Student: The site includes a histidine on a helix, a ring that can both pack and hydrogen-bond. What protein is it part of?

Tutor: A DeoR family transcriptional regulator, possibly just one domain. Every structure and binding change we discuss is computed, not measured.

Student: The target reads: MSARDRQQAIRRLFAQQPGPLRTGQVWQYCRAHGLAPCRATVRRDLEKLTARGVLRPEGPENARVYWLRFGGDR

The starting antibody Fv, numbered sequentially along each chain, reads: VH: EVQLVESGGGLVQPGRSLTLSCGASGFTFSNSNMHWVRQAPGKGLEWVSGINKDGSEKGYADSVKGRFIISRDNAKNSLYLHMRSLTAEDTALYYCAKFTYTLDEGFTYDAYWGQGTLVTVSS VL: QSVLTQPPSVSAAPGQKVAISCSGSTSILRNNYVSWYQQFPGTAPKLLLYDNNFRASGIPDRFSGSKSGTSATLGITGLQTGDEAVYFCSTLDISKDAWLFGGGTKLTVL

Here is the predicted structure of the unmutated complex.
Amino acid sequence: MSARDRQQAIRRLFAQQPGPLRTGQVWQYCRAHGLAPCRATVRRDLEKLTARGVLRPEGPENARVYWLRFGGDR
Amino acid sequence: EVQLVESGGGLVQPGRSLTLSCGASGFTFSNSNMHWVRQAPGKGLEWVSGINKDGSEKGYADSVKGRFIISRDNAKNSLYLHMRSLTAEDTALYYCAKFTYTLDEGFTYDAYWGQGTLVTVSS
Amino acid sequence: QSVLTQPPSVSAAPGQKVAISCSGSTSILRNNYVSWYQQFPGTAPKLLLYDNNFRASGIPDRFSGSKSGTSATLGITGLQTGDEAVYFCSTLDISKDAWLFGGGTKLTVL
Repeated sequence: MSARDRQQAIRRLFAQQPGPLRTGQVWQYCRAHGLAPCRATVRRDLEKLTARGVLRPEGPENARVYWLRFGGDR
Repeated sequence: EVQLVESGGGLVQPGRSLTLSCGASGFTFSNSNMHWVRQAPGKGLEWVSGINKDGSEKGYADSVKGRFIISRDNAKNSLYLHMRSLTAEDTALYYCAKFTYTLDEGFTYDAYWGQGTLVTVSS
Repeated sequence: QSVLTQPPSVSAAPGQKVAISCSGSTSILRNNYVSWYQQFPGTAPKLLLYDNNFRASGIPDRFSGSKSGTSATLGITGLQTGDEAVYFCSTLDISKDAWLFGGGTKLTVL
């Protein structure tokens, strides 16, 4: 499973559940679908999707949530 | 328990307008994307329109673009479909629907549908 | 015309098995997950499967799903007369932010 394919699956999740979601919730989804080997992989994906303007982070690092940025993936 | 109750259907003449309503309960309406899906008699399901939780993004099927407007009132837990320039091809049972994940100690996905409200467009 | 193509009908005897296909273009099915619904006459659709092969709450494991390339399949084993219904596939076309439904497959249990 490529990182691009996993990040697309995460985008599809947010398209149907726009947020807010914690890293652990996204990890549960990814684990159930066999998309990621560990939580740290998902955290890096969320950081990359945030850097690309797809997701918006809110809150401090230990209580961070994410949601689909306005005008994100159509 | 999640409940979706559609209303406002009826018999209308071609070219007229009609507004459908959906009352929602049993969940936090303002956190949910909502959809209208219709089914013509004896036919399959057709997605008509969707709206995100705060109404800032809306989607429409090509068959209804420019004629239908989806809206919501989160204070009233209500979803609306304003239909203009109706034709016989709009005759259908109109469902209000919610498609969502619940992400706790794992995940589930659920789809909730109302009973539908019938719209008949006929002379 | 439906963008997702299903056979209009299938049939099999009680206790047997059946597969219902759902086909679409590469742009629609390659990277999009498929859901399956069951609908009895006069009732709203009921979710059976989501994300290709996950069962909705309360759905027995004789309902199963798969997806390969541009095709998805709903499998039903141990057929019962109560399984007579119309079955629809569905997917979110993420490029258009629009849901799509197949035309439906009527299952007859003879």

Were it to carry heavy F to V at position 99 and light F to I at position 54, how would it fare?

Tutor: Likely far worse than the start. Heavy F99 in CDR-H3 only grazes target Q16, while light F54 in CDR-L2 lies against target A32 and H33. Both rings become branched aliphatic groups, and the variant has no reliable placement on the target. Either loss could be responsible.

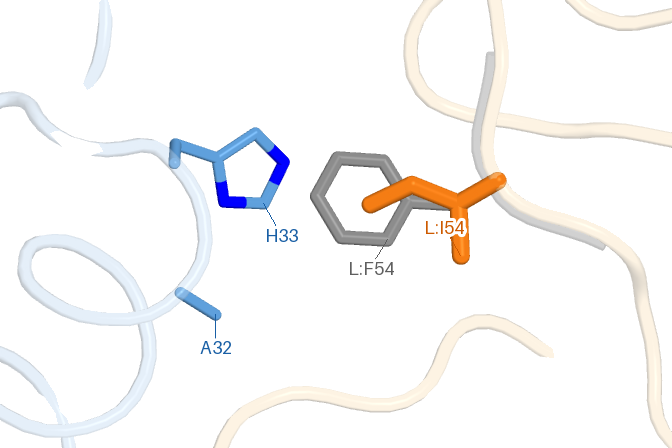
Light F to I at position 54, overlaid on the earlier pose near target A32 and H33, with old side chain gray, new orange and target blue. The close-ups each come from a single predicted structure, whose polar contacts are dashed; the text follows the consensus of the predictions, so the two can differ.

Student: So if I introduce heavy E to N at position 105, light N to E at 31 and light N to W at 32, does binding go down?

Tutor: Yes, it is predicted to drop sharply. In CDR-L1, light N31 hydrogen-bonds to target R12 through its backbone, and light N32 brushes the same arginine. Heavy E105 hardly reaches target Q28. Tryptophan may crowd this edge, but the new pose is too uncertain to tell.

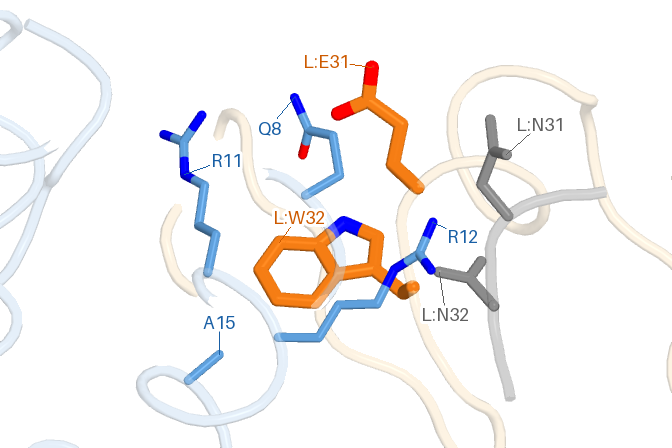
Light N to W at position 32 and N to E at 31, near target Q8, R11, R12 and A15.

Student: If we introduced light N to T at position 31 and light F to N at 54, should we expect improvement?

Tutor: No, expect a steep decline, with no dependable pose. Threonine could in principle keep the backbone bond to target R12, but asparagine cannot offer target A32 and H33 a broad hydrophobic face. Suspicion falls on light F54, though it is never changed alone.

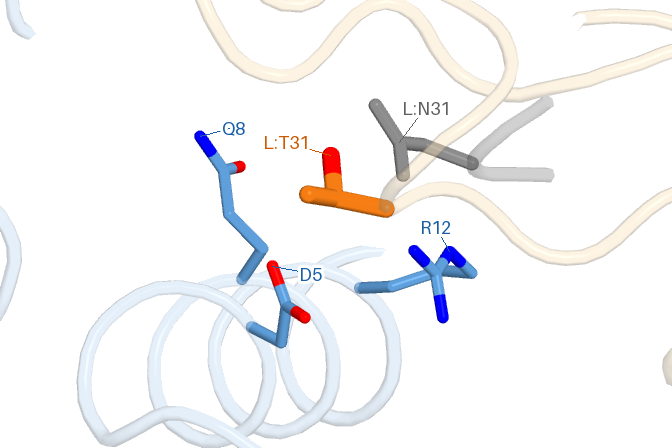
Light N to T at position 31, near target D5, Q8 and R12.

Student: How would the binder fare with heavy T to I at position 100, heavy Y to I at 109 and light D to N at 51?

Tutor: Likely much worse. These residues hydrogen-bond to target Q17, Q16 and H33 respectively. Isoleucine has no hydroxyl, and asparagine lacks aspartate's charge. The prediction settles on no clear complex, and the mutations' effects cannot be separated.

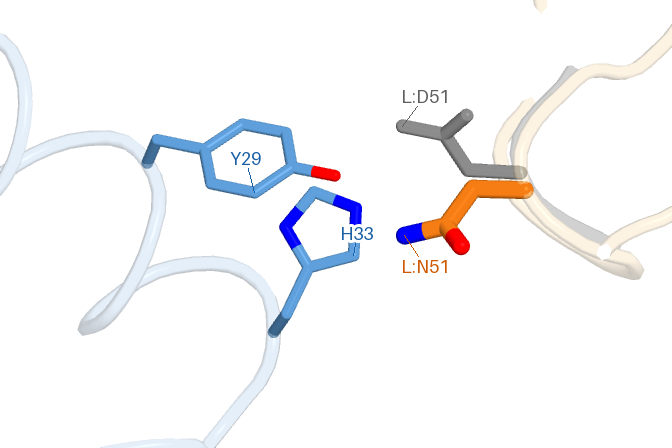
Light D to N at position 51, overlaid on the earlier pose near target Y29 and H33.

Student: If I introduce heavy N to R at position 52, does binding drop?

Tutor: No, predicted binding goes up. Heavy N52 in CDR-H2 has no lasting contact, whereas arginine rests against P18 in a target loop. Its long aliphatic stem probably spans a gap that asparagine cannot. This becomes the best design so far, and we build on it.

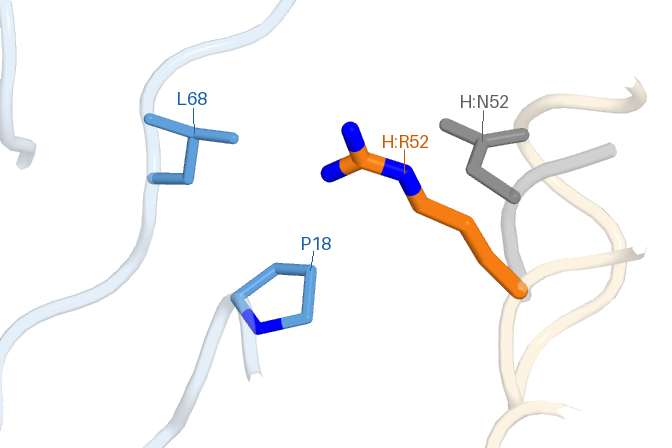
Heavy N to R at position 52, near target P18 and L68.

Student: Should we expect heavy L to S at position 103 to improve it?

Tutor: No, expect a large decline. Heavy L103 in CDR-H3 nestles against target L13, Q25 and Y29, all on helices. Small, polar serine probably leaves that largely hydrophobic patch uncovered, and this mutation alone costs the model a trustworthy pose.

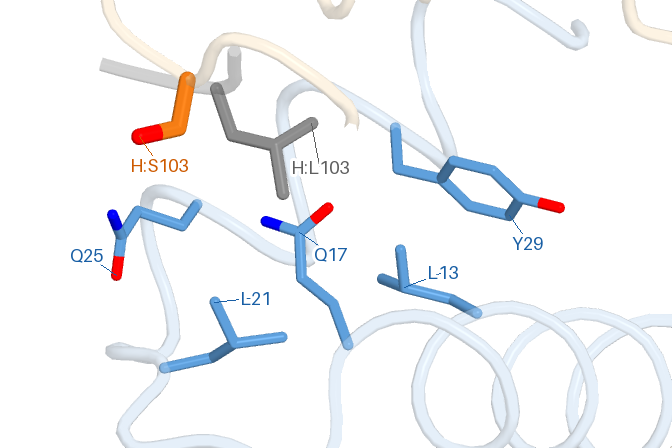
Heavy L to S at position 103, overlaid on the earlier pose near target L13, Q17, L21, Q25 and Y29.

Student: Were it to carry heavy Y to E at position 101 and light Y to N at 33, how would it compare?

Tutor: Likely far worse than the best design so far. Heavy Y101 sits among target L13, Q16, Q17 and Y29, hydrogen-bonding to Q16 and, through its backbone, Q17. Light Y33 leans on target R12 and H33. The variant docks unreliably, plausibly because both rings go and a charge lands beside hydrophobic residues.

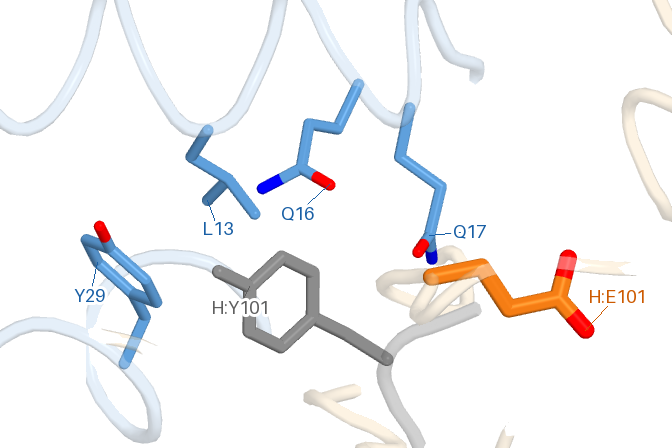
Heavy Y to E at position 101, overlaid on the earlier pose near target L13, Q16, Q17 and Y29.

Student: Does binding go down if I introduce just light D to L at position 51?

Tutor: Yes, it falls steeply in the prediction, and the pose becomes uncertain. Light D51 in CDR-L2 both touches and hydrogen-bonds to target H33. Leucine is similar in shape but nonpolar, suggesting that filling the space is not enough.

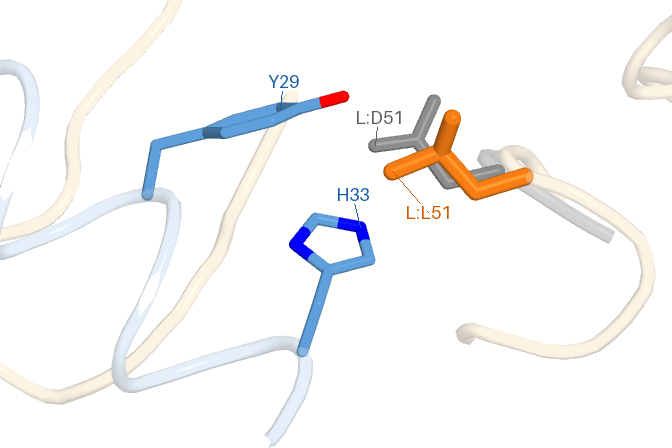
Light D to L at position 51, overlaid on the earlier pose near target Y29 and H33.

Student: If we introduced heavy L to G at position 103, D to N at 104 and F to Y at 107, should it improve?

Tutor: No, expect a severe decline and no convincing pose. Glycine removes the leucine's packing. Heavy D104 hydrogen-bonds to target Q25 and forms a salt bridge with target R22, which neutral asparagine cannot. Tyrosine adds a hydroxyl where heavy F107 meets target Y29, A32 and H33. Given the serine result, losing leucine may suffice.

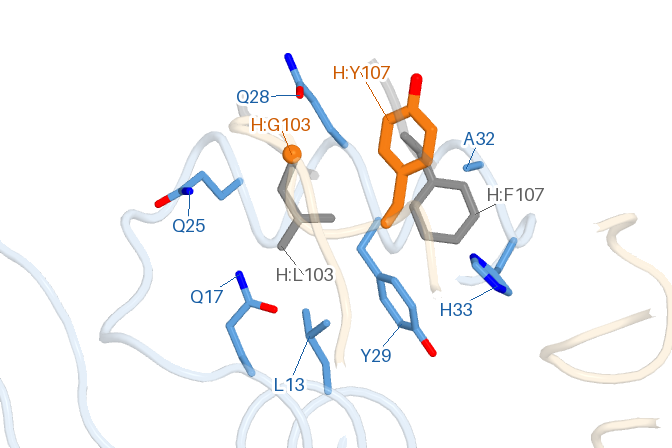
Heavy F to Y at position 107 and L to G at 103, near target L13, Q17, Q25, Q28, Y29, A32 and H33.

Student: How would it fare with heavy E to D at position 57 and light D to E at 51?

Tutor: Likely far worse, although both charges survive. Heavy E57, which rests on target F70, gets shorter, and light D51 gets longer. No pose is well supported. The extra carbon may misplace the carboxylate beside target H33, but the heavy mutation could contribute.

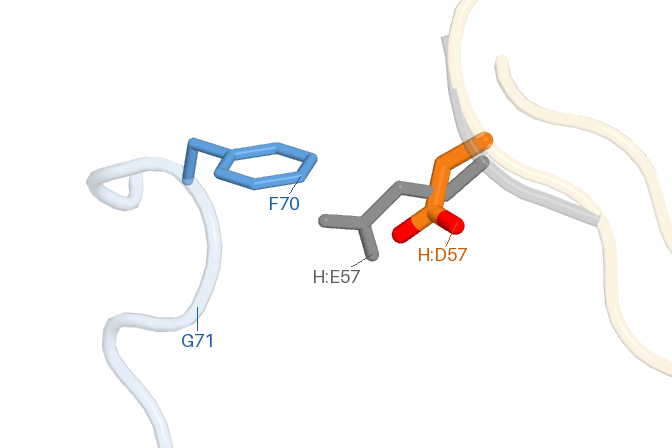
Heavy E to D at position 57, overlaid on the earlier pose near target F70 and G71.

Student: So if I introduce heavy K to N at position 53 and heavy E to A at 57, does binding go down?

Tutor: No, it is predicted to rise. Heavy K53 hydrogen-bonds to the target's G19 backbone and lies on its W67; asparagine instead meets target P18 and F70. Alanine gives up the glutamate's F70 contact. Heavy N31 gains target P20, and heavy N33 gains target P18 and a bond to the A15 backbone, while heavy Y101 loses Q16. Shorter side chains may let the loops settle closer. We keep both mutations.

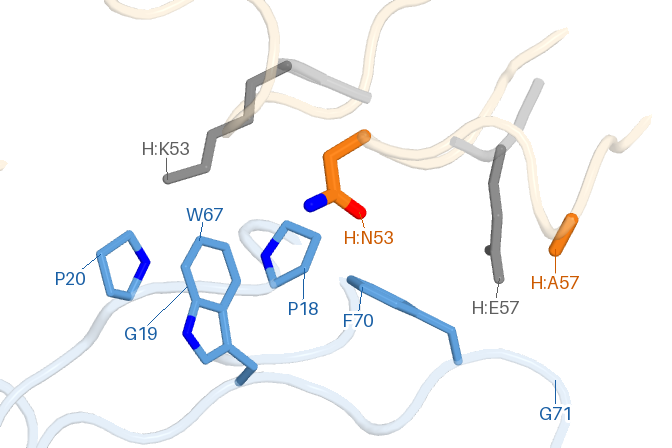
Heavy K to N at position 53 and E to A at 57, near target P18, G19, P20, W67, F70 and G71.

Student: Should we expect improvement from heavy N to T at position 31, heavy N to M at 53 and light N to D at 31?

Tutor: No, expect a decline. Heavy N31 in CDR-H1 covers target P20 and W67, but threonine merely skims G19. Methionine keeps target F70 and trades P18 for W67. Light D31 retains the backbone bond to target R12, and heavy Y101 regains Q16. Poorer coverage of the prolines may outweigh that gain.

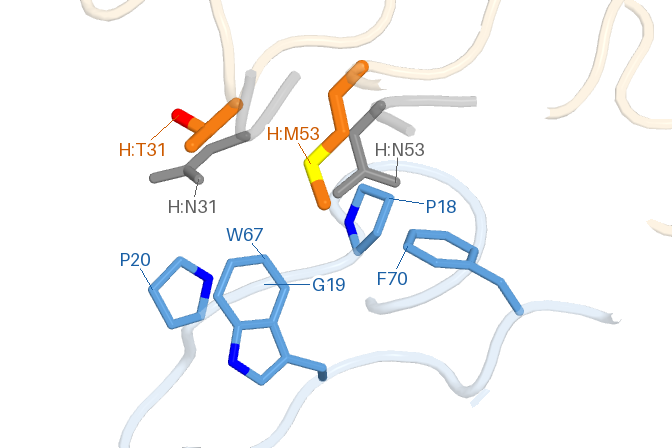
Heavy N to M at position 53 and N to T at 31, near target P18, G19, P20, W67 and F70.

Student: Were it to carry heavy T to W at position 100, heavy F to S at 107 and light I to Y at 94, how would it do?

Tutor: Likely much worse, without a credible placement. Tryptophan replaces the hydroxyl bonded to target Q17, and serine strips the ring from target Y29, A32 and H33. Tyrosine adds bulk where light I94 in CDR-L3 fits against target R11, R12 and A15. Any of these could be costly.

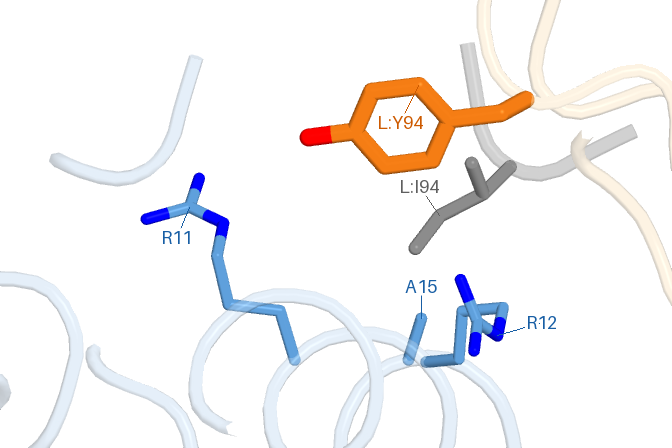
Light I to Y at position 94, overlaid on the earlier pose near target R11, R12 and A15.

Student: If I introduce heavy N to I at position 31 and light L to T at 92, does binding drop?

Tutor: Yes, the model has it dropping. Isoleucine keeps target P20 and W67, but threonine scarcely reaches target Q16, which light L92 presses against. Heavy Y109 also loses its packing and hydrogen bond to Q16, and heavy Y101 its packing on Q17. Loosening around these glutamines is a plausible cause.

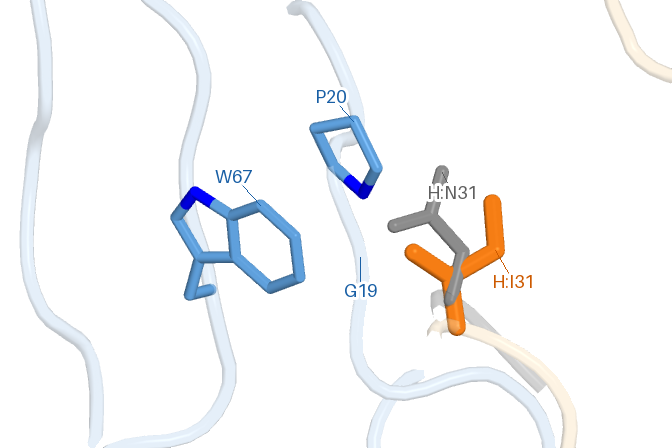
Heavy N to I at position 31, near target G19, P20 and W67.

Student: If we introduced light D to K at position 51, should we expect a gain?

Tutor: No, expect a large decline, with the pose in doubt. A long, positive side chain replaces the aspartate bonded to target H33. Taken with leucine, and less cleanly with asparagine and glutamate, this suggests the histidine prefers a short, negatively charged partner.

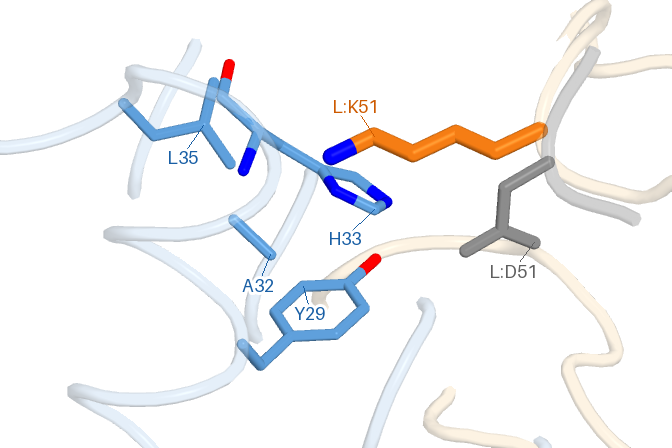
Light D to K at position 51, overlaid on the earlier pose near target Y29, A32, H33 and L35.

Student: How would it fare with heavy F to Y at position 99, heavy F to M at 107 and light N to Q at 32?

Tutor: Likely better than the best design so far, so all three stay. Tyrosine turns a glancing contact with target Q16 into packing. Methionine retains target Y29, A32 and H33, so a ring seems unnecessary there. Longer glutamine reaches target R12 with a hydrogen bond. Heavy L103 and the backbone of heavy G106 also engage target Q28. In exchange, heavy Y109 loses target Q16, heavy Y101 stops packing on Q17, and heavy R52 nears the like-charged target R74. No single mutation can take the credit.

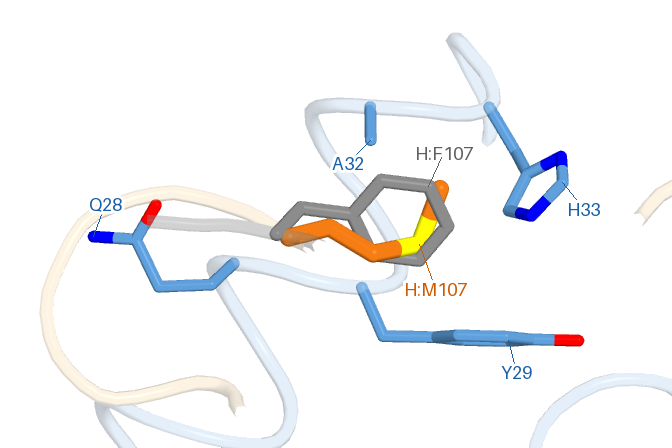
Heavy F to M at position 107, near target Q28, Y29, A32 and H33.

Student: Which design comes out best overall?

Tutor: That one, with heavy R52, N53, A57, Y99 and M107, and light Q32. It is predicted to bind far better than the start, with a confidently modelled interface: VH: EVQLVESGGGLVQPGRSLTLSCGASGFTFSNSNMHWVRQAPGKGLEWVSGIRNDGSAKGYADSVKGRFIISRDNAKNSLYLHMRSLTAEDTALYYCAKYTYTLDEGMTYDAYWGQGTLVTVSS VL: QSVLTQPPSVSAAPGQKVAISCSGSTSILRNQYVSWYQQFPGTAPKLLLYDNNFRASGIPDRFSGSKSGTSATLGITGLQTGDEAVYFCSTLDISKDAWLFGGGTKLTVL

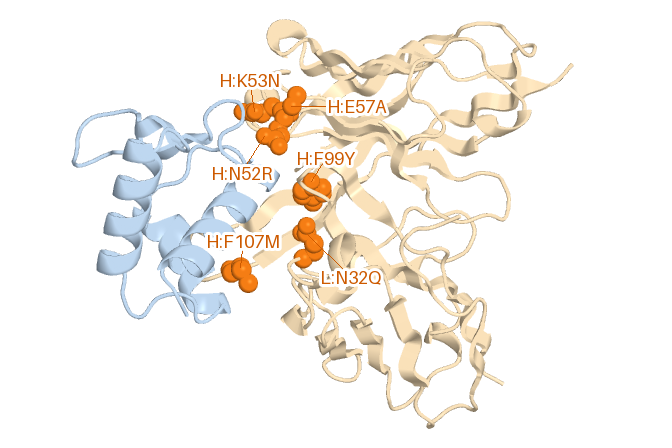
The final complex, with target pale blue, binder pale orange and side chains that differ from the start as orange spheres.

Student: So what does this target want from a binder?

Tutor: The predictions favor hydrophobic cover on its helices: leucine at heavy 103 against target L13 and Y29, and phenylalanine or methionine at heavy 107 against Y29, A32 and H33. They favor aspartate at light 51 for target H33, and long arginine at heavy 52, which in the final model forms a salt bridge with target D73.

From combined mutations, they more tentatively favor rings at heavy 101, light 33 and light 54, tyrosine at heavy 99 and leucine at light 92 around target Q16, and asparagines at heavy 31 and 53 near target W67 and P18. Heavy T100 and light Q32 supply hydrogen bonds to target Q17 and R12. Above all, the predictions argue against shrinking heavy L103 or replacing light D51.